Side-chain edits to a minibinder against mouse ecto-ADP-ribosyltransferase 3

The target, the protein's TR mART core domain: ALLRMVWDNAEIQWEARKAQLFLPRNFKDTYGIALTAYVNEAQEQTSFYHTFSSAVKMAGLSRRRYIYNFPFKAFHFYLVRALQLLRRPCEKSYKTVVYSTSPDISFTFGEQNQARLGNFTLAYSAKPETADNQRVLTIQTCFGVAVGKFLNKEDDSVVLIPLSEVFQVSRKGTSNDLVLQSINSTC

The starting 93-residue binder: MDKFYRQFAKDIIIYLIGMKSKEELKELAKKRKAEKKKGSKKQAKVVEKYIKDLNDEKLEKELSKLSDEDLFDLAARVMDEFFDDDFFEEFEQ

Computed backbone of the complex, before any changes:
């Protein structure tokens, strides 16, 4: 029910915009709908966004959890396909710097002090004007996808970072701010 | 929602099967034939038809003929057999 309402609204928005977009071959409507839904729900920090984000973290614990115990398989598959098809070719990319102040960002740490983000993360190309108590993540991303055209209120500064990107995490001086540097050198 | 899930099942089957060799697809069909579950032979036949010409549009049409139960079961088996590490890395295992 919750996914149905979010999906139907995103479909209306996608149909209104798709003709204005430069899309790769094989880009299906379901990919556009899923991406539209996710970025708008994430920007608004809706209950769907939080429910989906929590479920993604649980599904990432194992292949069998994803296959058999993840209620958002279809939505996640279409979102992943959208980002894969919109990603710039690695040899044509160089790292871009984006910023996030979202309190929902978490990390999944792996070997060699490397980390992935726990959510598909919205970040912004403009450095934020922040209060002293907000943590700022500075993110050098190779796999980030410009998604501003998918927002209901378009914003060309918005980048969505996929879960597959791996970062080296460090602190910025003495502050709580973090610097995430993509280690995906094949960009 | 049933229409949504049917479309997803078809989409993920076509995606995963389209990435696999004829040998891998023959093995899937063999496993579906050997399973003693209702509908598994119909599922094997759909895969065998795809092997002959590798035509995604024809595959979609054959998948559309399956019942919800058979279609969803085939999707689960295809995911279980063919979800590879590249796709799964989006979850950082």
């Amino acid at each position: 029910a919750l996914l149905r309402m979010v999906w139907d609204n995103a479909e209306i928005q996608w149909e209104a915009r798709k003709a204005q977009l430069f899309l790769p071959r094989n880009f299906k409507d379901t990919y556009g709908i899923a991406l539209t839904a996710y970025v708008n729900e994430a920007q608004e920090q809706t209950s769907f966004y939080h429910t989906f984000s929590s479920a993604v973290k649980m599904a990432g614990l194992s292949r069998r959890r994803y296959i058999y115990n993840f209620p958002f398989k279809a939505f996640h598959f279409y979102l992943v396909r959208a980002l894969q098809l919109l990603r710039r070719p690695c040899e044509k990319s160089y790292k871009t710097v984006v910023y996030s102040t979202s309190p929902d960002i978490s990390f999944t740490f792996g070997e060699q002090n490397q980390a992935r983000l726990g959510n598909f993360t919205l970040a912004y190309s403009a450095k934020p004007e922040t209060a002293d108590n907000q943590r700022v993540l500075t993110i050098q991303t190779c796999f980030g996808v410009a998604v501003g055209k998918f927002l209901n209120k378009e914003d060309d500064s918005v980048v969505l970072i996929p879960l597959s990107e791996v970062f080296q995490v460090s602190r910025k001086g003495t502050s709580n701010d973090l610097v995430l540097q993509s280690i995906n050198s094949t960009c | 929602m049933d229409k949504f899930y049917r479309q997803f099942a078809k989409d993920i089957i076509i995606y995963l099967i389209g990435m696999k060799s004829k040998e891998e697809l023959k093995e899937l069909a063999k496993k579906r034939k050997a399973e003693k579950k209702k509908g598994s032979k119909k599922q094997a036949k759909v895969v065998e038809k795809y092997i002959k010409d590798l035509n995604d549009e024809k595959l979609e049409k054959e998948l559309s003929k399956l019942s919800d139960e058979d279609l969803f079961d085939l999707a689960a088996r295809v995911m279980d057999e063919f979800f590879d590490d590249d796709f799964f890395e989006e979850f950082e295992q």

The site is mostly helical. Binder helix 1 lies against target W7, A74, F77 and Y78, while helix 5 and the following loop meet target R63, Y66 and I67. Binder helix 6 reaches a largely nonpolar patch formed by target V56, A59, G60, Y66 and H76.

All structures and outcomes here come from computation, with nothing measured at the bench. Each variant is compared with its parent, the best design so far.

1. M79F and D80E alter helix 5, where M79 touches target I67 and K73 and both residues make backbone hydrogen bonds to target R63. The pair is predicted to be neutral, and the parent stays. F79 rests on target Y66 and I67, while E80 finds no lasting partner, so the new packing may only offset the lost bonds.

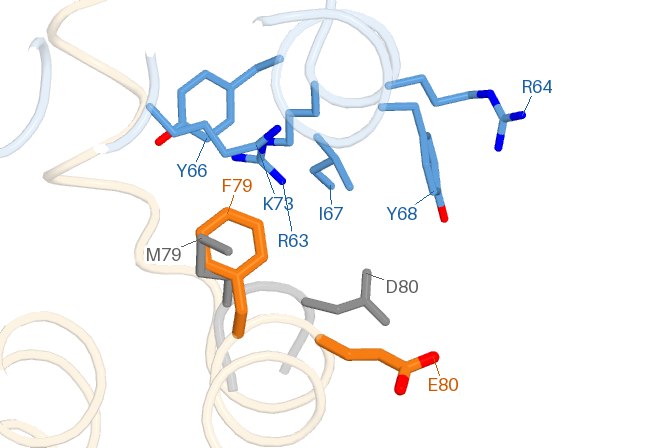
M79F and D80E near target R63, Y66, I67 and K73, with old side chains gray, new ones orange and target residues blue. These views use one predicted model apiece and draw its polar contacts as dashes; the text follows the consensus of the predictions, so the two can differ.

2. M79F returns with E92F and Q93N, at tail positions that only graze target G60, R116 and R63. The variant ranks higher and becomes the parent. In a shifted pose, F92 covers the nonpolar patch and target L163, N93 makes a backbone hydrogen bond to target R116, and F79 meets target Y66 and K73. Trading a carboxylate for a ring that can be buried plausibly helps, though no edit is isolated.

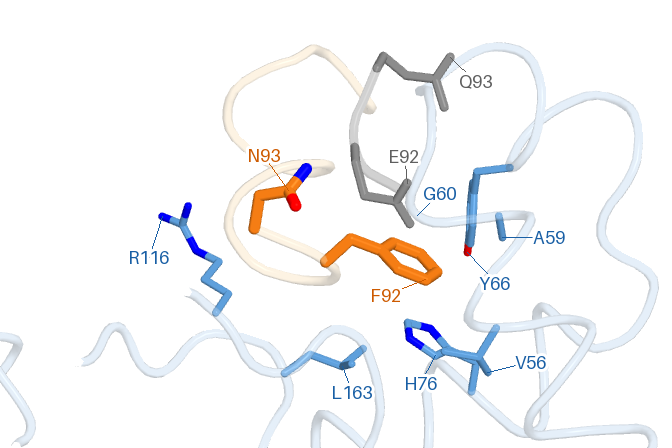
E92F and Q93N near target V56, Y66, H76 and R116, with the old binder laid onto the new pose.

3. Q7Y, F8V and F92W come together. Q7 skims target T30 and Y78, F8 lies against target K73, A74, F77 and Y78, and F92 occupies the nonpolar patch. The result is a far poorer predicted binder and is dropped. It cannot be placed reliably on the target, so contacts cannot show which edit is responsible.

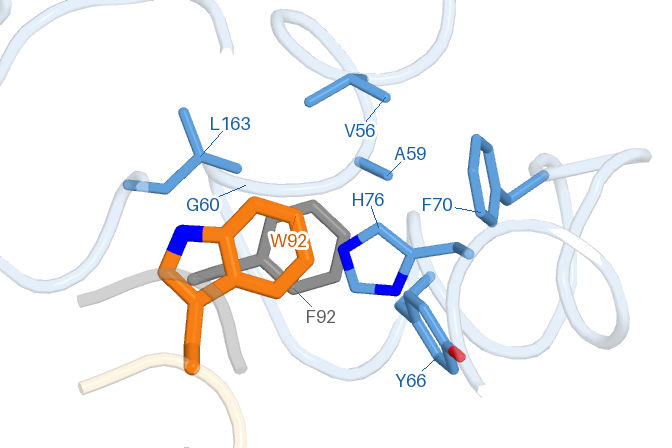
F92W with target V56, A59, Y66 and H76.

4. F91I, F92L and N93E change the C-terminus, where F91 touches target H76, F77 and V80, F92 covers the patch, and N93 bonds to target R116. The variant ranks about level with the parent, which stays. I91 and L92 both reach target Y66 and H76, while E93 loses the bond. Aliphatic side chains apparently preserve enough nonpolar contact in this combination.

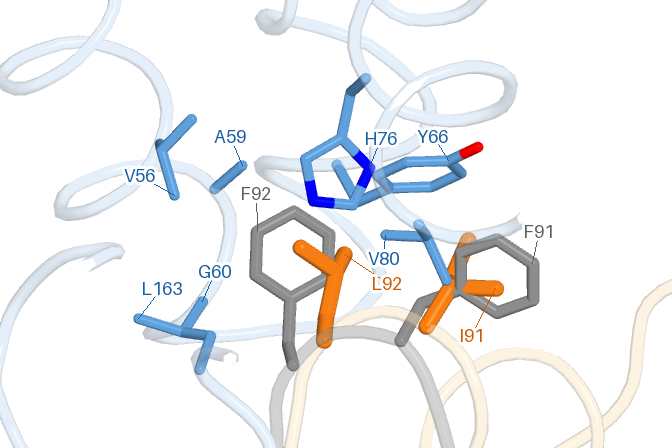
F91I and F92L with target A59, Y66, H76 and V80.

5. F8G removes the helix 1 ring that contacts target K73, A74, F77 and Y78. The edit is predicted to be slightly beneficial and is kept. The backbone hydrogen bond to target Y78 survives, and binder F4 gains target L3 and F75, although salt bridges are lost elsewhere. Removing the side chain may let the helix settle differently.

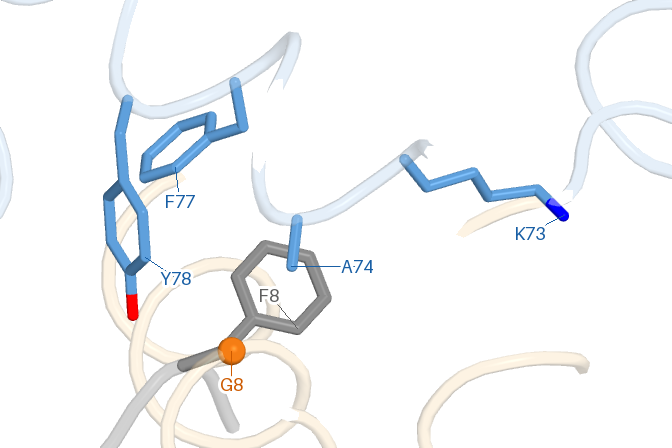
F8G with target K73, A74, F77 and Y78.

6. Y5D, F91L and N93Q edit both ends. Y5 brushes target L3 and P71, F91 contacts target H76, F77 and V80, and N93 bonds to target R116. The variant ranks lower and is set aside. D5 has no stable contact, L91 trades target F77 for Y66, and Q93 keeps its bond while adding one to target G60. These contacts do not readily explain the decline.

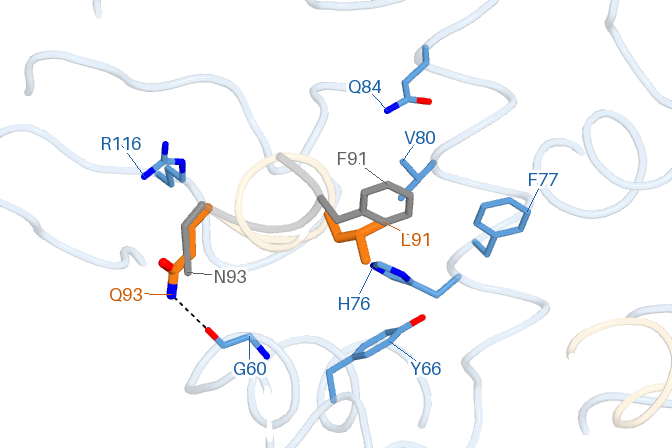
F91L and N93Q with target G60, Y66, H76 and R116.

7. Y15E replaces a ring resting on target F77 and R81, and E90L replaces an acid loosely touching target Q84 and S164. The pair is predicted to be deleterious, so the parent stays. E15 forms a salt bridge with target K28, and L90 meets target G110 and R116. The pose shifts and binder F4 loses target A74, F75 and Y78, which may outweigh those gains.

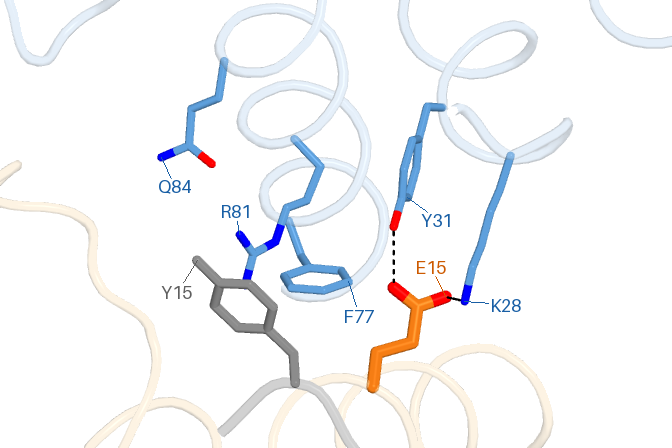
Y15E with target K28, Y31, F77 and R81.

8. Y5E and F83P replace the lightly engaged Y5 and a loop residue that touches target Y66 and I67 and makes a backbone hydrogen bond to target R63. This is a better predicted binder, and both edits carry forward. Neither new residue makes much contact, but the pose moves and binder F87 gains target Y66, H76 and F77. Binder F91 now occupies the nonpolar patch. Proline may restrain the loop and help seat helix 6, though its effect cannot be separated from that of Y5E.

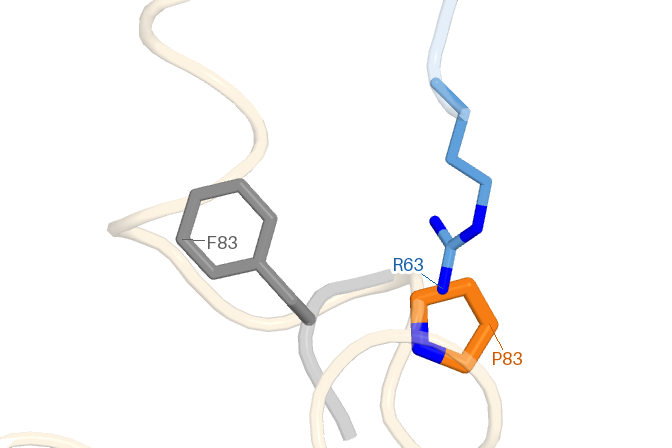
F83P near target R63, with the old binder laid onto the new pose.

9. F4V and I12Y alter helix 1, where F4 touches target L3, W7, A74 and Y78, and I12 touches target K73 and F77. The variant ranks lower and is discarded. V4 retains only target W7, while Y12 adds target A74. Valine is probably too short to span the surface the ring covers, though I12Y may also contribute.

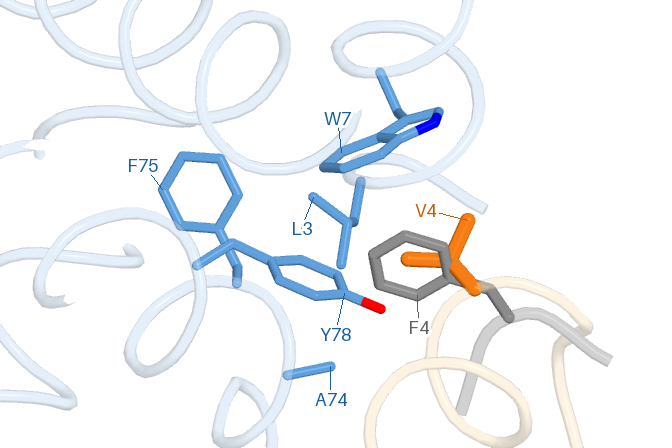
F4V with target L3, W7, A74 and Y78.

10. D80I replaces an acid that now forms a salt bridge with target R63. The edit is predicted to be neutral and is not kept. In a shifted pose, I80 lies against target R63, Y66 and I67, while binder F87 loses target F77 and V80. The gains and losses seem to cancel.

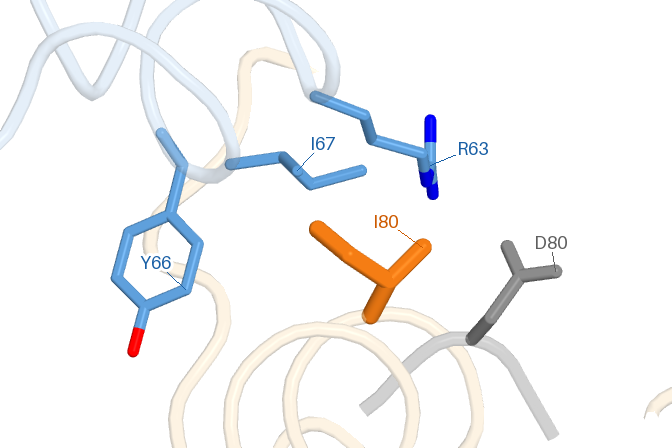
D80I with target R63, Y66 and I67.

11. F82Y, F91W and N93Y enlarge three residues. F82 has no stable contact, F91 fills the nonpolar patch, and N93 now only grazes target R116. The variant is probably a poorer predicted binder, and the parent stays. The pose shifts, with Y82 and Y93 making backbone hydrogen bonds to target R63 and R116, respectively. W91 moves to target F77 and V80, perhaps because it fits the patch less well.

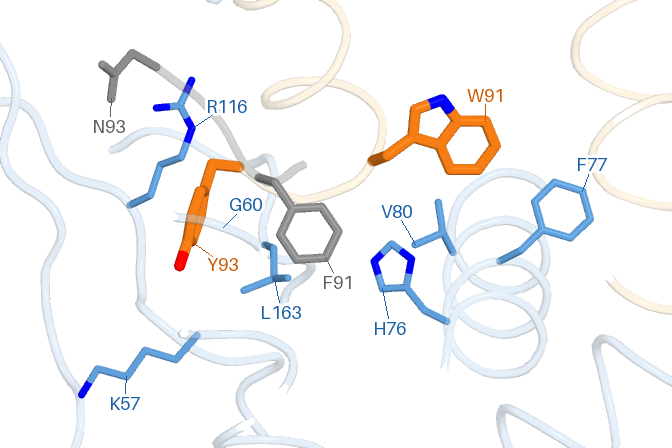
F91W and N93Y near target H76, F77, V80 and R116, with the old binder laid onto the new pose.

12. G8V and P83E change residues in faint contact with the target, G8 at A74 and Y78, and P83 at R63. The variant ranks far lower and is dropped. No reliable pose emerges, as in variant 3, which also has V8. Since phenylalanine is tolerated there, valine's branching near the backbone is a likelier problem than its size, but neither variant tests it alone.

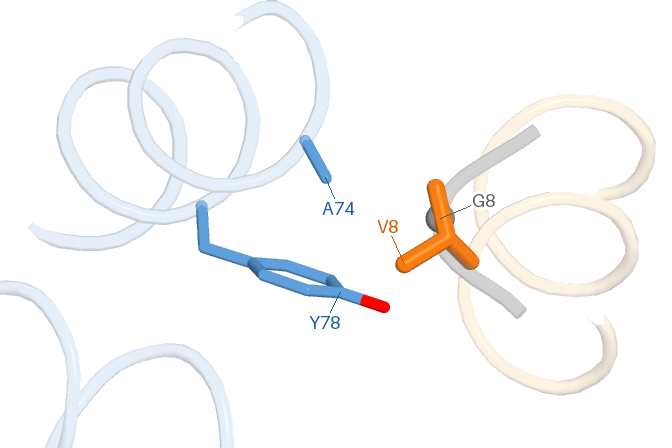
G8V with target A74 and Y78.

13. D80W puts a large ring in place of the acid paired with target R63. It ranks about the same, leaving the parent unchanged. W80 lies along target R63 and I67 and makes a backbone hydrogen bond to R63. As with isoleucine, packing appears able to stand in for the salt bridge.

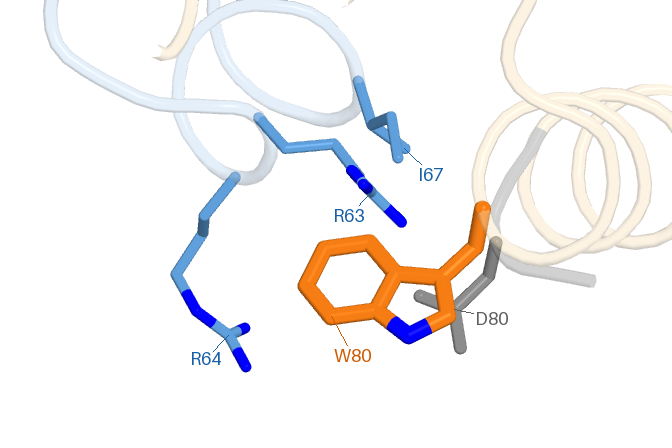
D80W with target R63, R64 and I67.

14. F88A removes a helix 6 ring that contacts target R63, Y66 and I67. The edit is predicted to be deleterious, with some doubt, and is not adopted. A88 reaches only target R63, and binder F87 loses target Y66 and H76. The ring may both cover the target and support its neighbor.

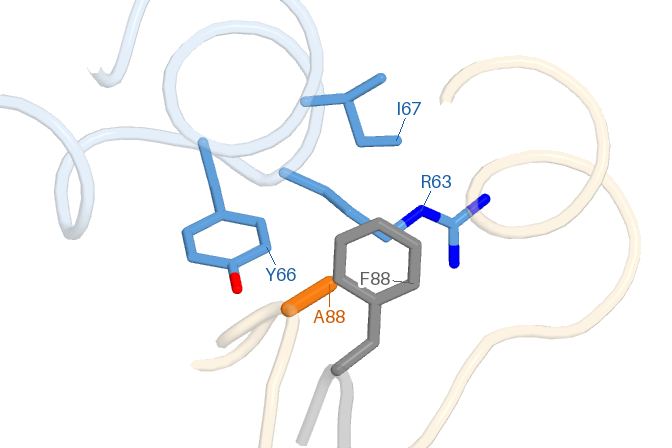
F88A with target R63, Y66 and I67.

The best design overall is variant 8, a far better predicted binder than the start. It carries Y5E, F8G, M79F, F83P, E92F and Q93N.

Its sequence: MDKFERQGAKDIIIYLIGMKSKEELKELAKKRKAEKKKGSKKQAKVVEKYIKDLNDEKLEKELSKLSDEDLFDLAARVFDEFPDDDFFEEFFN

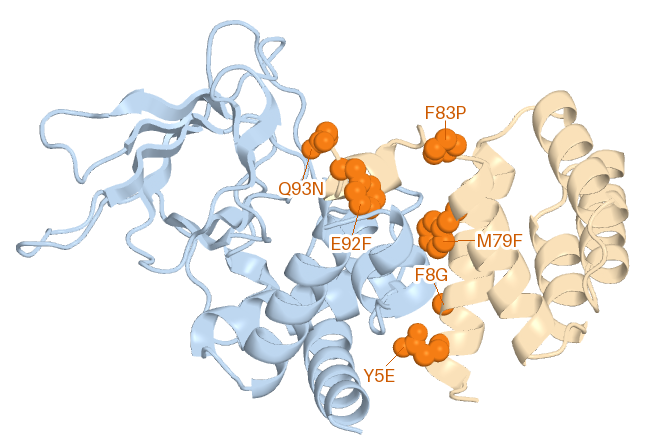
The final complex, with the target pale blue, the binder pale orange and side chains that differ from the start as orange spheres.

The predictions favor a binder that covers this target's nonpolar surfaces with rings. On helix 1, F4 spans target L3, W7, A74 and Y78, and Y15 meets target F77 and R81. Binder F79, F87 and F88 gather around target Y66, while F91 fills the patch by target V56 and H76, with F92 alongside. Positions 91 and 92 appear to suit hydrophobic side chains no larger than phenylalanine. Binder D11 and E90 add hydrogen bonds to target Y78 and S164, respectively.

The predictions also slightly favor glycine at binder position 8, favor P83 together with E5, and accept aspartate, isoleucine or tryptophan at 80. They lean against shrinking F88. On the evidence of combined edits only, they disfavor valine at 4 or 8, tryptophan at 92 and probably 91, and Y15E paired with E90L.